Fitting a nanobody to the helical surface of a HEAT repeat protein

The chemical problem at this site is a mixed surface. Methionines, leucines and aromatic rings sit along the target's helices among glutamines, glutamates and an arginine, so a binder has to cover greasy patches without stranding the polar groups next to them. The target is a HEAT repeat domain-containing protein from Paenibacillaceae, possibly just one domain of it, and the binder is a 119-residue nanobody.

Target sequence: MSDLKPVNAQIMKLGSPDAGEAMGALQILKNQGEQVIPALLEQLNSADDSIRTMIVVVLGEMGHKAAGSAEQVAALLLENNEQLRMASALTLTRMGMESISSLQKLLHADNRKACFWAAWAMSFLDPGQVDDSAIECLRQHREQPDSPIEAFAAEEALAKVLARKIQS

Starting nanobody: QVQLVESGGGLVQAGGTLKLSCAASGSISFFNVMAWYRQAPGKQRELVASITSIGRTAYADSVKGRFTISKDNAENTLYLRMNSLKPEDTAVYYCKAENTWFKGGAAYWGQGTQVTVSS

A model of the two together, with the target as the first chain:
């Protein structure tokens, strides 16, 4: 007989193979708001990657209210899981301007995928902060993408960054 | 179970405008890709427009410049705004959503909404 806290039980349902259950858990956690963020972040450190990816999606649904989590979410760009990277980059854009300092740290990371997704996210938040080395990350992923989504994201980010440089 | 419910179809004169909605049973952040398809009588279902989780849109050539796909995460709804409608746009329009956050993700379909454009 499980005697888990209600919040923990909802977080574990994010990984349910039943899509209706996982979607329902996402909606419940989103509606509970900022008070569940500490529990989400605790599970982000210990849960498996599918649950961690969905936790990141929940944080993105909270937007600016979850902006205090930006450093922990940005660290996930360094991990070897492309869905987790993409969800993390998107969530950082939804957290808003408070993500900028965390993203700046990754624009020069040795990890080329982390650099790429950080530059992509920065292109939405403040394209003027994407320097020449980060532009090279974007170009490399446009030229040799691992997926059609990467190619598309690279072109979109480059367009934003280069347009800003022309206007400045 | 995932449910997608389309609405906003109907009868409209050529040149008119319609806005289709697709309401999801939960948060649409669950889906990486959402799309509108259509199927005219006697024809195969075809992609009309798509939008990804990162905001990329794509359109069939036949609707570019006339149709706009968008979504509203707060309302858990996908939209298709259709301007300058033509008789050849007459079809049942279907909402499709895909979850690829998990390996082996699946596609989900709505029931469809009829759009009829009179000449």
């Amino acid at each position: 007989m499980s005697d888990l806290k209600p919040v923990n039980a909802q977080i574990m349902k994010l990984g349910s193979p039943d899509a209706g259950e996982a979607m329902g858990a996402l909606q419940i956690l989103k509606n509970q708001g900022e008070q569940v963020i500490p529990a989400l972040l605790e599970q982000l450190n210990s849960a498996d990657d599918s649950i961690r990816t969905m936790i990141v999606v929940v944080l993105g649904e909270m937007g600016h209210k979850a902006a205090g989590s930006a450093e922990q979410v940005a660290a996930l760009l360094l991990e070897n899981n492309e869905q987790l990277r993409m969800a993390s980059a998107l969530t950082l854009t939804r957290m808003g301007m408070e993500s900028i300092s965390s993203l700046q740290k990754l624009l020069h990371a040795d990890n080329r995928k982390a650099c790429f997704w950080a530059a992509w996210a920065m292109s939405f938040l403040d394209p003027g902060q994407v320097d020449d080395s980060a532009i090279e990350c974007l170009r490399q992923h446009r030229e040799q993408p691992d997926s059609p989504i990467e190619a598309f994201a690279a072109e979109e980010a480059l367009a934003k960054v280069l347009a800003r440089k022309i206007q400045s | 179970q995932v449910q997608l419910v389309e609405s906003g179809g109907g009868l409209v004169q050529a040149g008119g405008t319609l806005k289709l909605s697709c309401a999801a049973s939960g948060s649409i952040s669950f889906f990486n890709v959402m799309a509108w398809y259509r199927q005219a009588p006697g024809k195969q279902r075809e992609l009309v427009a798509s939008i990804t989780s990162i905001g990329r849109t794509a359109y069939a050539d036949s609707v570019k410049g006339r149709f706009t796909i968008s979504k509203d995460n707060a309302e858990n709804t996908l939209y298709l705004r259709m301007n300058s409608l033509k008789p050849e746009d007459t079809a049942v329009y279907y909402c499709k959503a895909e979850n690829t956050w998990f390996k082996g993700g699946a596609a989900y379909w709505g029931q469809g909404t009829q759009v009829t454009v009179s000449s």

Residues are numbered sequentially along each chain, with no antibody numbering scheme. All structures and effects here are computed from a model of the interface, and none is measured.

At the start, the nanobody's CDR1 lies against target M23 and E61, CDR2 reaches target W120, I149 and F152, and CDR3 covers the area around target M54. Each variant is one edit to the nanobody, made on the incumbent, meaning the best design so far, and compared with it.

G26M, in CDR1, ranks worse than the starting design. The glycine only grazes target M23 and Q27, and with methionine the model cannot place the nanobody reliably. There are no new contacts to interpret, though the loop may need glycine's small size or backbone freedom.

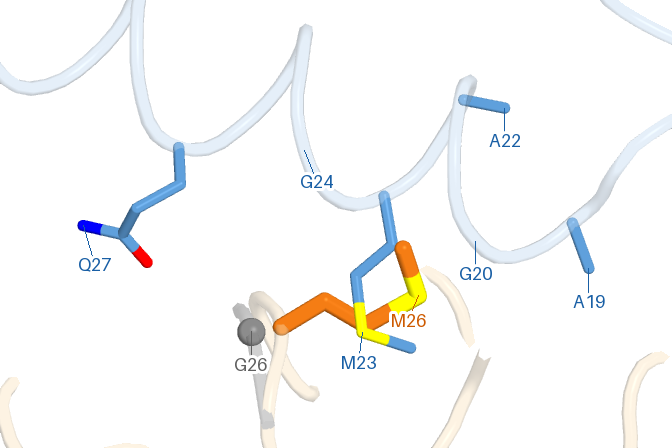
G26M laid onto the earlier design's pose near target M23 and Q27, with the old side chain gray, the new one orange and target residues blue. The close-ups each come from a single predicted structure, whose polar contacts are dashed; only those that persist from model to model count as bonds in the text.

F31R, also in CDR1, weakens predicted binding. The phenylalanine rests on target M23, while the arginine variant has no dependable pose. Methionine sits comfortably against an aromatic ring, and a charged group is probably a poor substitute.

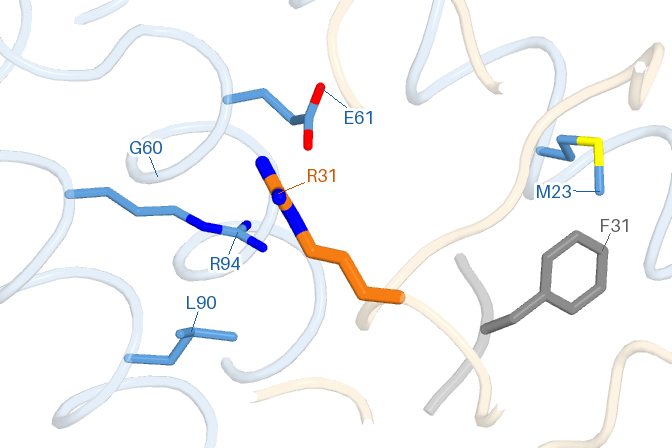
F31R laid onto the earlier design's pose, with target M23, E61 and R94.

Next door, F30L ranks worse. The nanobody's F30 lies against target A19, A22, M23 and M54, and leucine leaves the docking uncertain. Since leucine is also nonpolar, the ring's size or flat shape seems to matter.

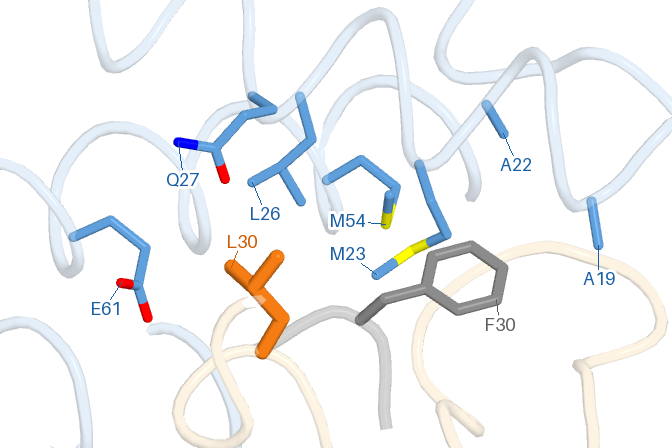
F30L among target A19, A22, M23 and M54.

With R56Y, in CDR2, predicted binding is far stronger. Of the target's residues, arginine packs against F152 alone, whereas tyrosine covers P148, I149 and F152. Proline, isoleucine and phenylalanine form a nonpolar patch that plausibly suits a broad, uncharged ring. This variant becomes the incumbent.

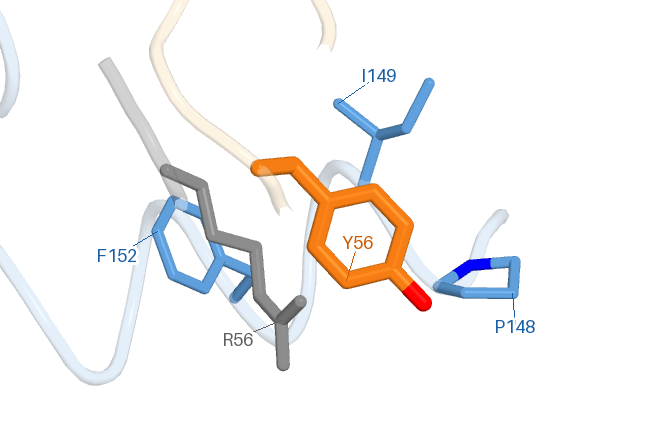
R56Y beside target P148, I149 and F152.

W101Y, in CDR3, ranks better. Tryptophan touches target T53, M54, V57 and A87. Tyrosine keeps the first two, trades the others for target Q83, and hydrogen-bonds through its backbone to target S50. The nanobody's N32 meanwhile loses its hydrogen bond to that glutamine. The smaller ring may let the loop settle more favorably, and the edit is carried forward along with R56Y.

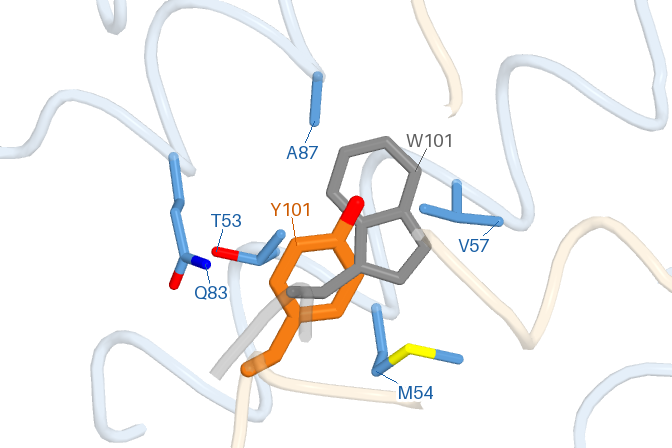
W101Y with target T53, M54, V57, Q83 and A87.

Y101R at the same position ranks far worse. Tyrosine's packing and its backbone bond to target S50 give way to a complex the model cannot settle. The target residues it touched are all uncharged, so arginine would likely have no partner to offset burying its charge.

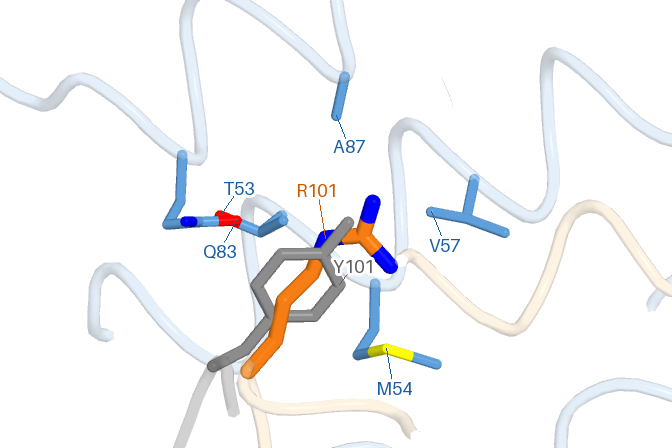
Y101R near target T53, M54 and Q83.

Y108R, at the far end of CDR3, gives weaker predicted binding. Tyrosine leans on target A19, but arginine merely brushes A19, G20 and M23. A flexible, charged side chain apparently covers this small nonpolar spot less well than a ring.

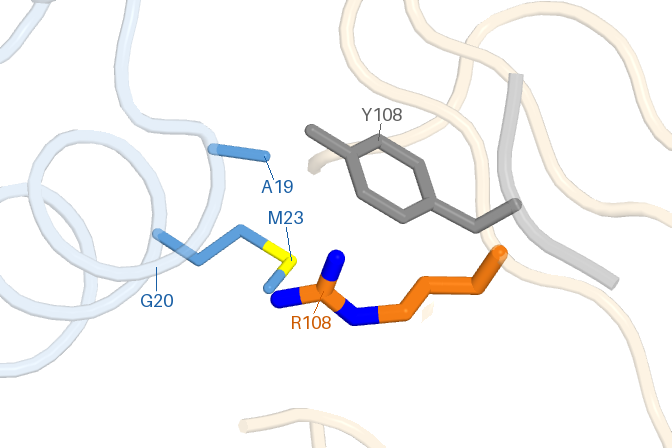
Y108R beside target A19, G20 and M23.

S53K, in CDR2, ranks below the incumbent. The serine hardly reaches target L90. Lysine does pack against it, and the nanobody's F102 picks up target L14 as well. These gains don't explain the result, although bringing a charge up to a leucine could carry a cost.

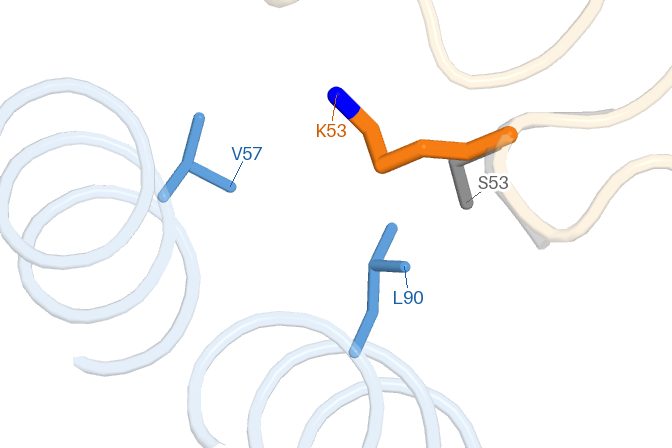
S53K with target V57 and L90.

S53Y also ranks worse. In place of serine's marginal contact, tyrosine packs against target A87 and L90 and hydrogen-bonds to the backbone of target Q83 and A87. That looks attractive on paper. With two chemically different, larger residues both falling short, my inference is that extra bulk here disturbs the wider fit.

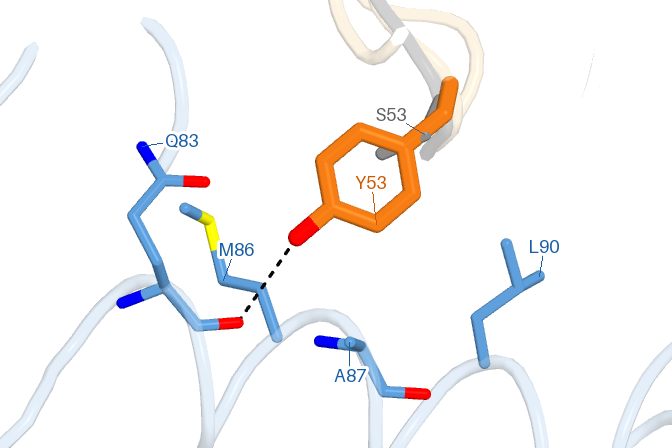
S53Y against target Q83, M86, A87 and L90.

Back at position 56, Y56K weakens predicted binding. Lysine reaches the same target residues as tyrosine, P148, I149 and F152, but the nanobody's I54 loses touch with target W117. Having the same neighbors does not mean fitting them equally well: a thin, charged chain probably covers the patch less effectively, as the original arginine also suggests.

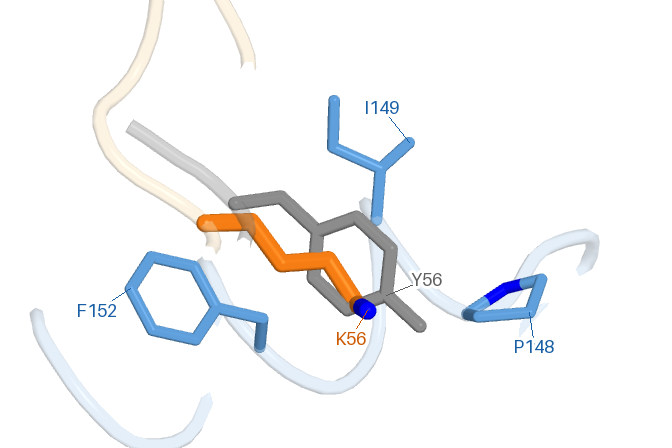
Y56K beside target P148, I149 and F152.

Y108I ranks worse. The tyrosine's contact with target A19 disappears, and isoleucine finds no consistent partner. Taken with the arginine variant, this suggests that the position needs the reach and flat face of a ring, and that being nonpolar is not enough.

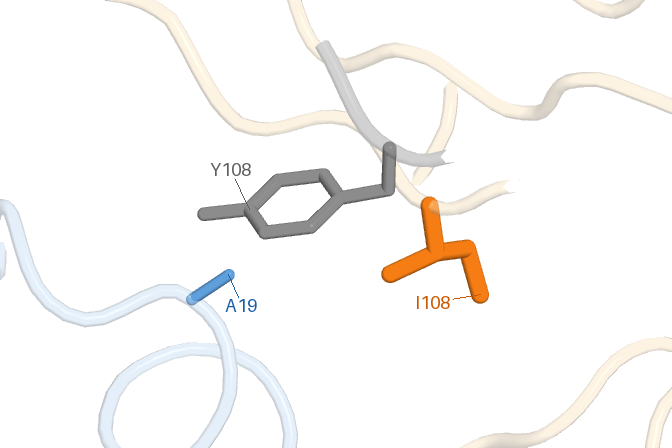
Y108I near target A19.

For Y56L, predicted binding is weaker. Leucine holds on to target I149 and F152 but misses P148. It has no charge to bury, so the likely shortfall is that it spans less of the patch than tyrosine does.

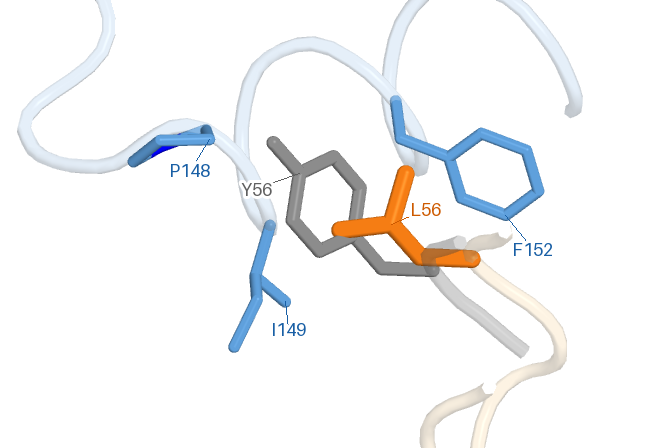
Y56L with target P148, I149 and F152.

F30R ranks far worse. In the incumbent, the nanobody's F30 nestles among target A19, A22, M23, L26 and M54, and with arginine no trustworthy pose emerges. All five neighbors are nonpolar, which would make this a costly place for a charge.

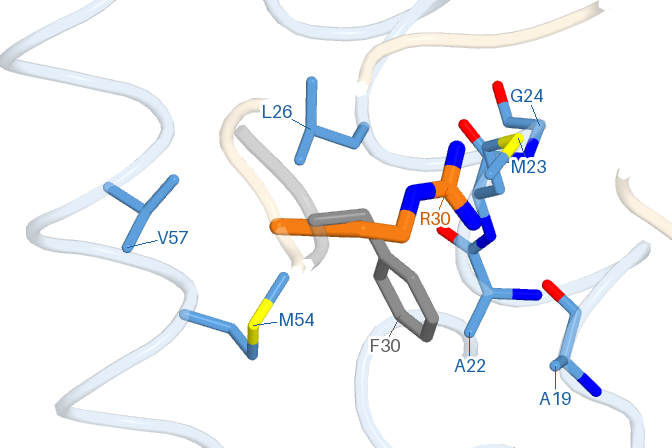
F30R laid onto the earlier design's pose, with target A19, A22, M23, L26 and M54.

Y101L gives weaker predicted binding. Leucine retains the packing against target T53, M54 and Q83, and the nanobody's N32 regains its hydrogen bond to that glutamine, but the backbone bond to target S50 is gone. Any residue has a backbone, so tyrosine may be helping indirectly by holding the loop where that bond can form. The tryptophan design lacks it too.

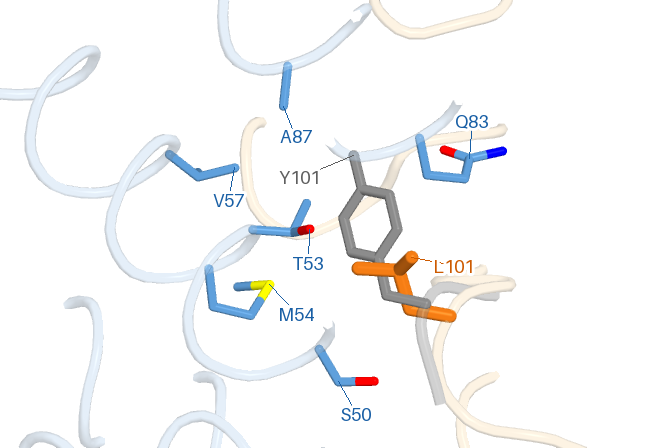
Y101L among target S50, T53, M54 and Q83.

Y56G ranks worse. Without a side chain, the position loses its steady contact with target P148, I149 and F152. The nanobody's T52 now touches target I149, which apparently does not make up for the ring. Tyrosine thus outranks arginine, lysine, leucine and glycine here.

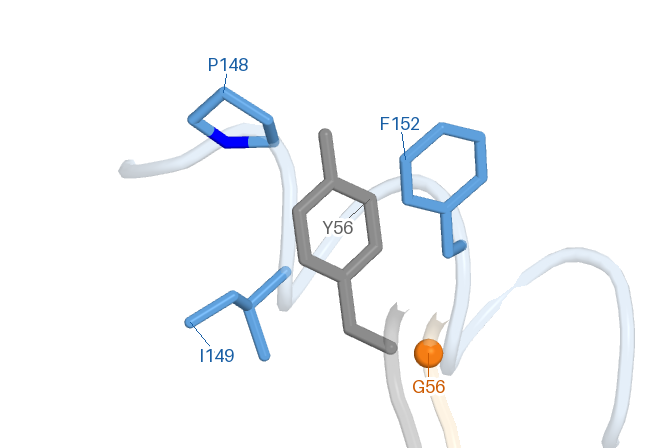
Y56G beside target P148, I149 and F152.

F102L, in CDR3, strengthens predicted binding. In the incumbent, the phenylalanine touches target G15, S50 and M54. Leucine keeps only G15, and the nanobody's Y101 also comes away from target M54. The contacts alone don't account for the gain, though a smaller side chain might ease crowding. The incumbent now carries R56Y+W101Y+F102L.

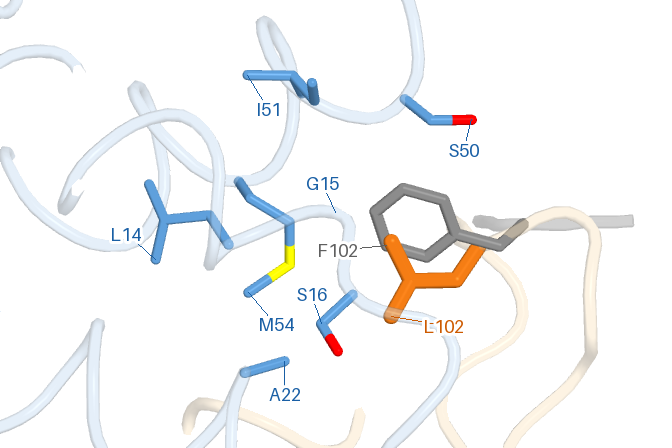
F102L near target G15, S50 and M54.

T100L, in the same loop, ranks far worse. The threonine hydrogen-bonds to target Q83, which leucine scarcely touches. The nanobody's N32 takes up a bond to that glutamine and its Y101 gains packing on target M54 and V57, yet these do not compensate. A small polar residue here probably helps seat CDR3 in a way leucine cannot.

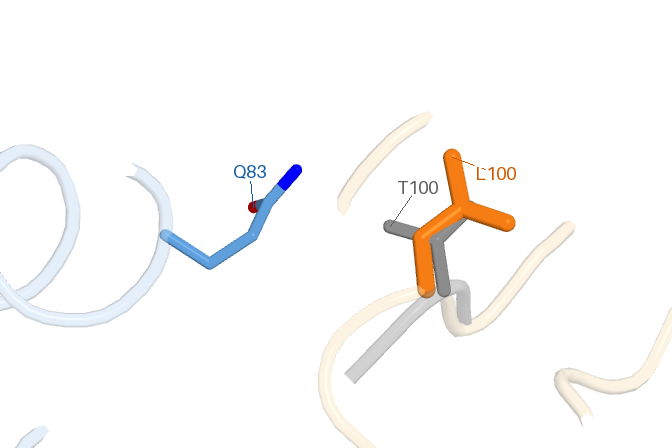
T100L next to target Q83.

With F30W, predicted binding is weaker. Tryptophan keeps target M23 and L26 but leaves A19, A22 and M54 for target K30, V57, V58 and E61. The change spreads: the nanobody's V2 loses target A19 and M23, and its S29 stops packing against target E61, while its N99 and Y101 both gain target M54 and Y101 adds target V57. The larger ring seems not to fit where phenylalanine sits, and to shift the binder as a result.

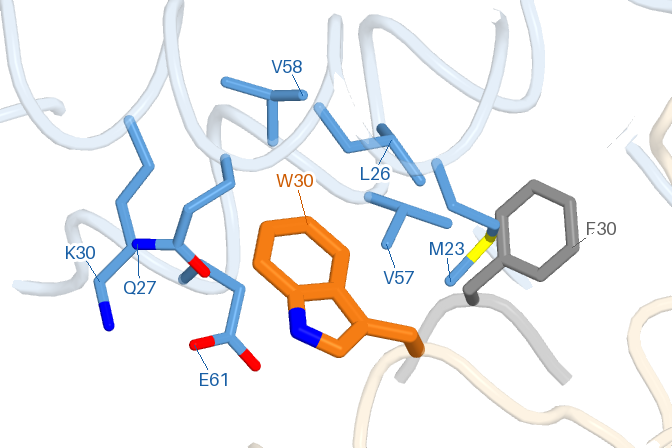
F30W with target M23, L26, K30, V57, V58 and E61.

The best design overall is R56Y+W101Y+F102L. It ranks far better than the start, and its interface is predicted with confidence.

Final nanobody: QVQLVESGGGLVQAGGTLKLSCAASGSISFFNVMAWYRQAPGKQRELVASITSIGYTAYADSVKGRFTISKDNAENTLYLRMNSLKPEDTAVYYCKAENTYLKGGAAYWGQGTQVTVSS

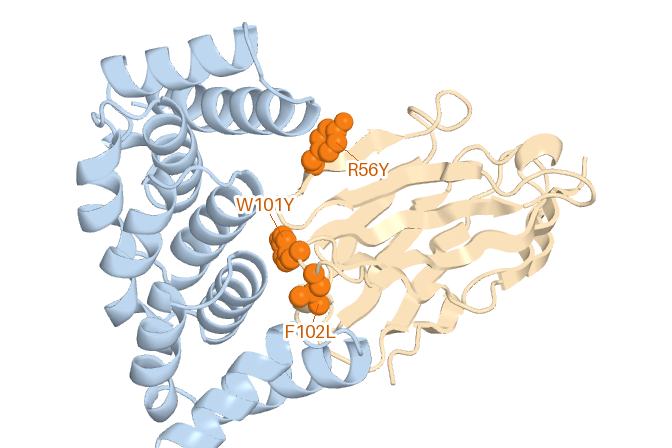
The whole final complex, with the target pale blue, the binder pale orange and the side chains that differ from the start as orange spheres.

For this target, the predictions favor aromatic rings of a particular size on the nonpolar patches. Binder F30 fills the hollow formed by target A19, A22, M23, L26 and M54 better than leucine, tryptophan or arginine. Binder F31 and Y108 cover target M23 and A19 nearby, and binder Y56 spans target P148, I149 and F152. In CDR3, the favored combination is threonine at 100 to hydrogen-bond with target Q83, tyrosine at 101 against target T53 and Q83 with its backbone bonded to target S50, and leucine at 102 beside target G15.

The modelled interface also uses binder S27 and S29 to hydrogen-bond with target E61, V2 against target A19 and M23, and I54 against target W117, W120 and I149, though no variant tests those positions. The predictions argue against positive charge at binder positions 30, 31, 53, 56, 101 and 108, against enlarging G26 or S53, and against trading the hydroxyl at 100 for nonpolar bulk. They also discourage chasing extra contacts for their own sake, since shape and chemical match appear to matter more here.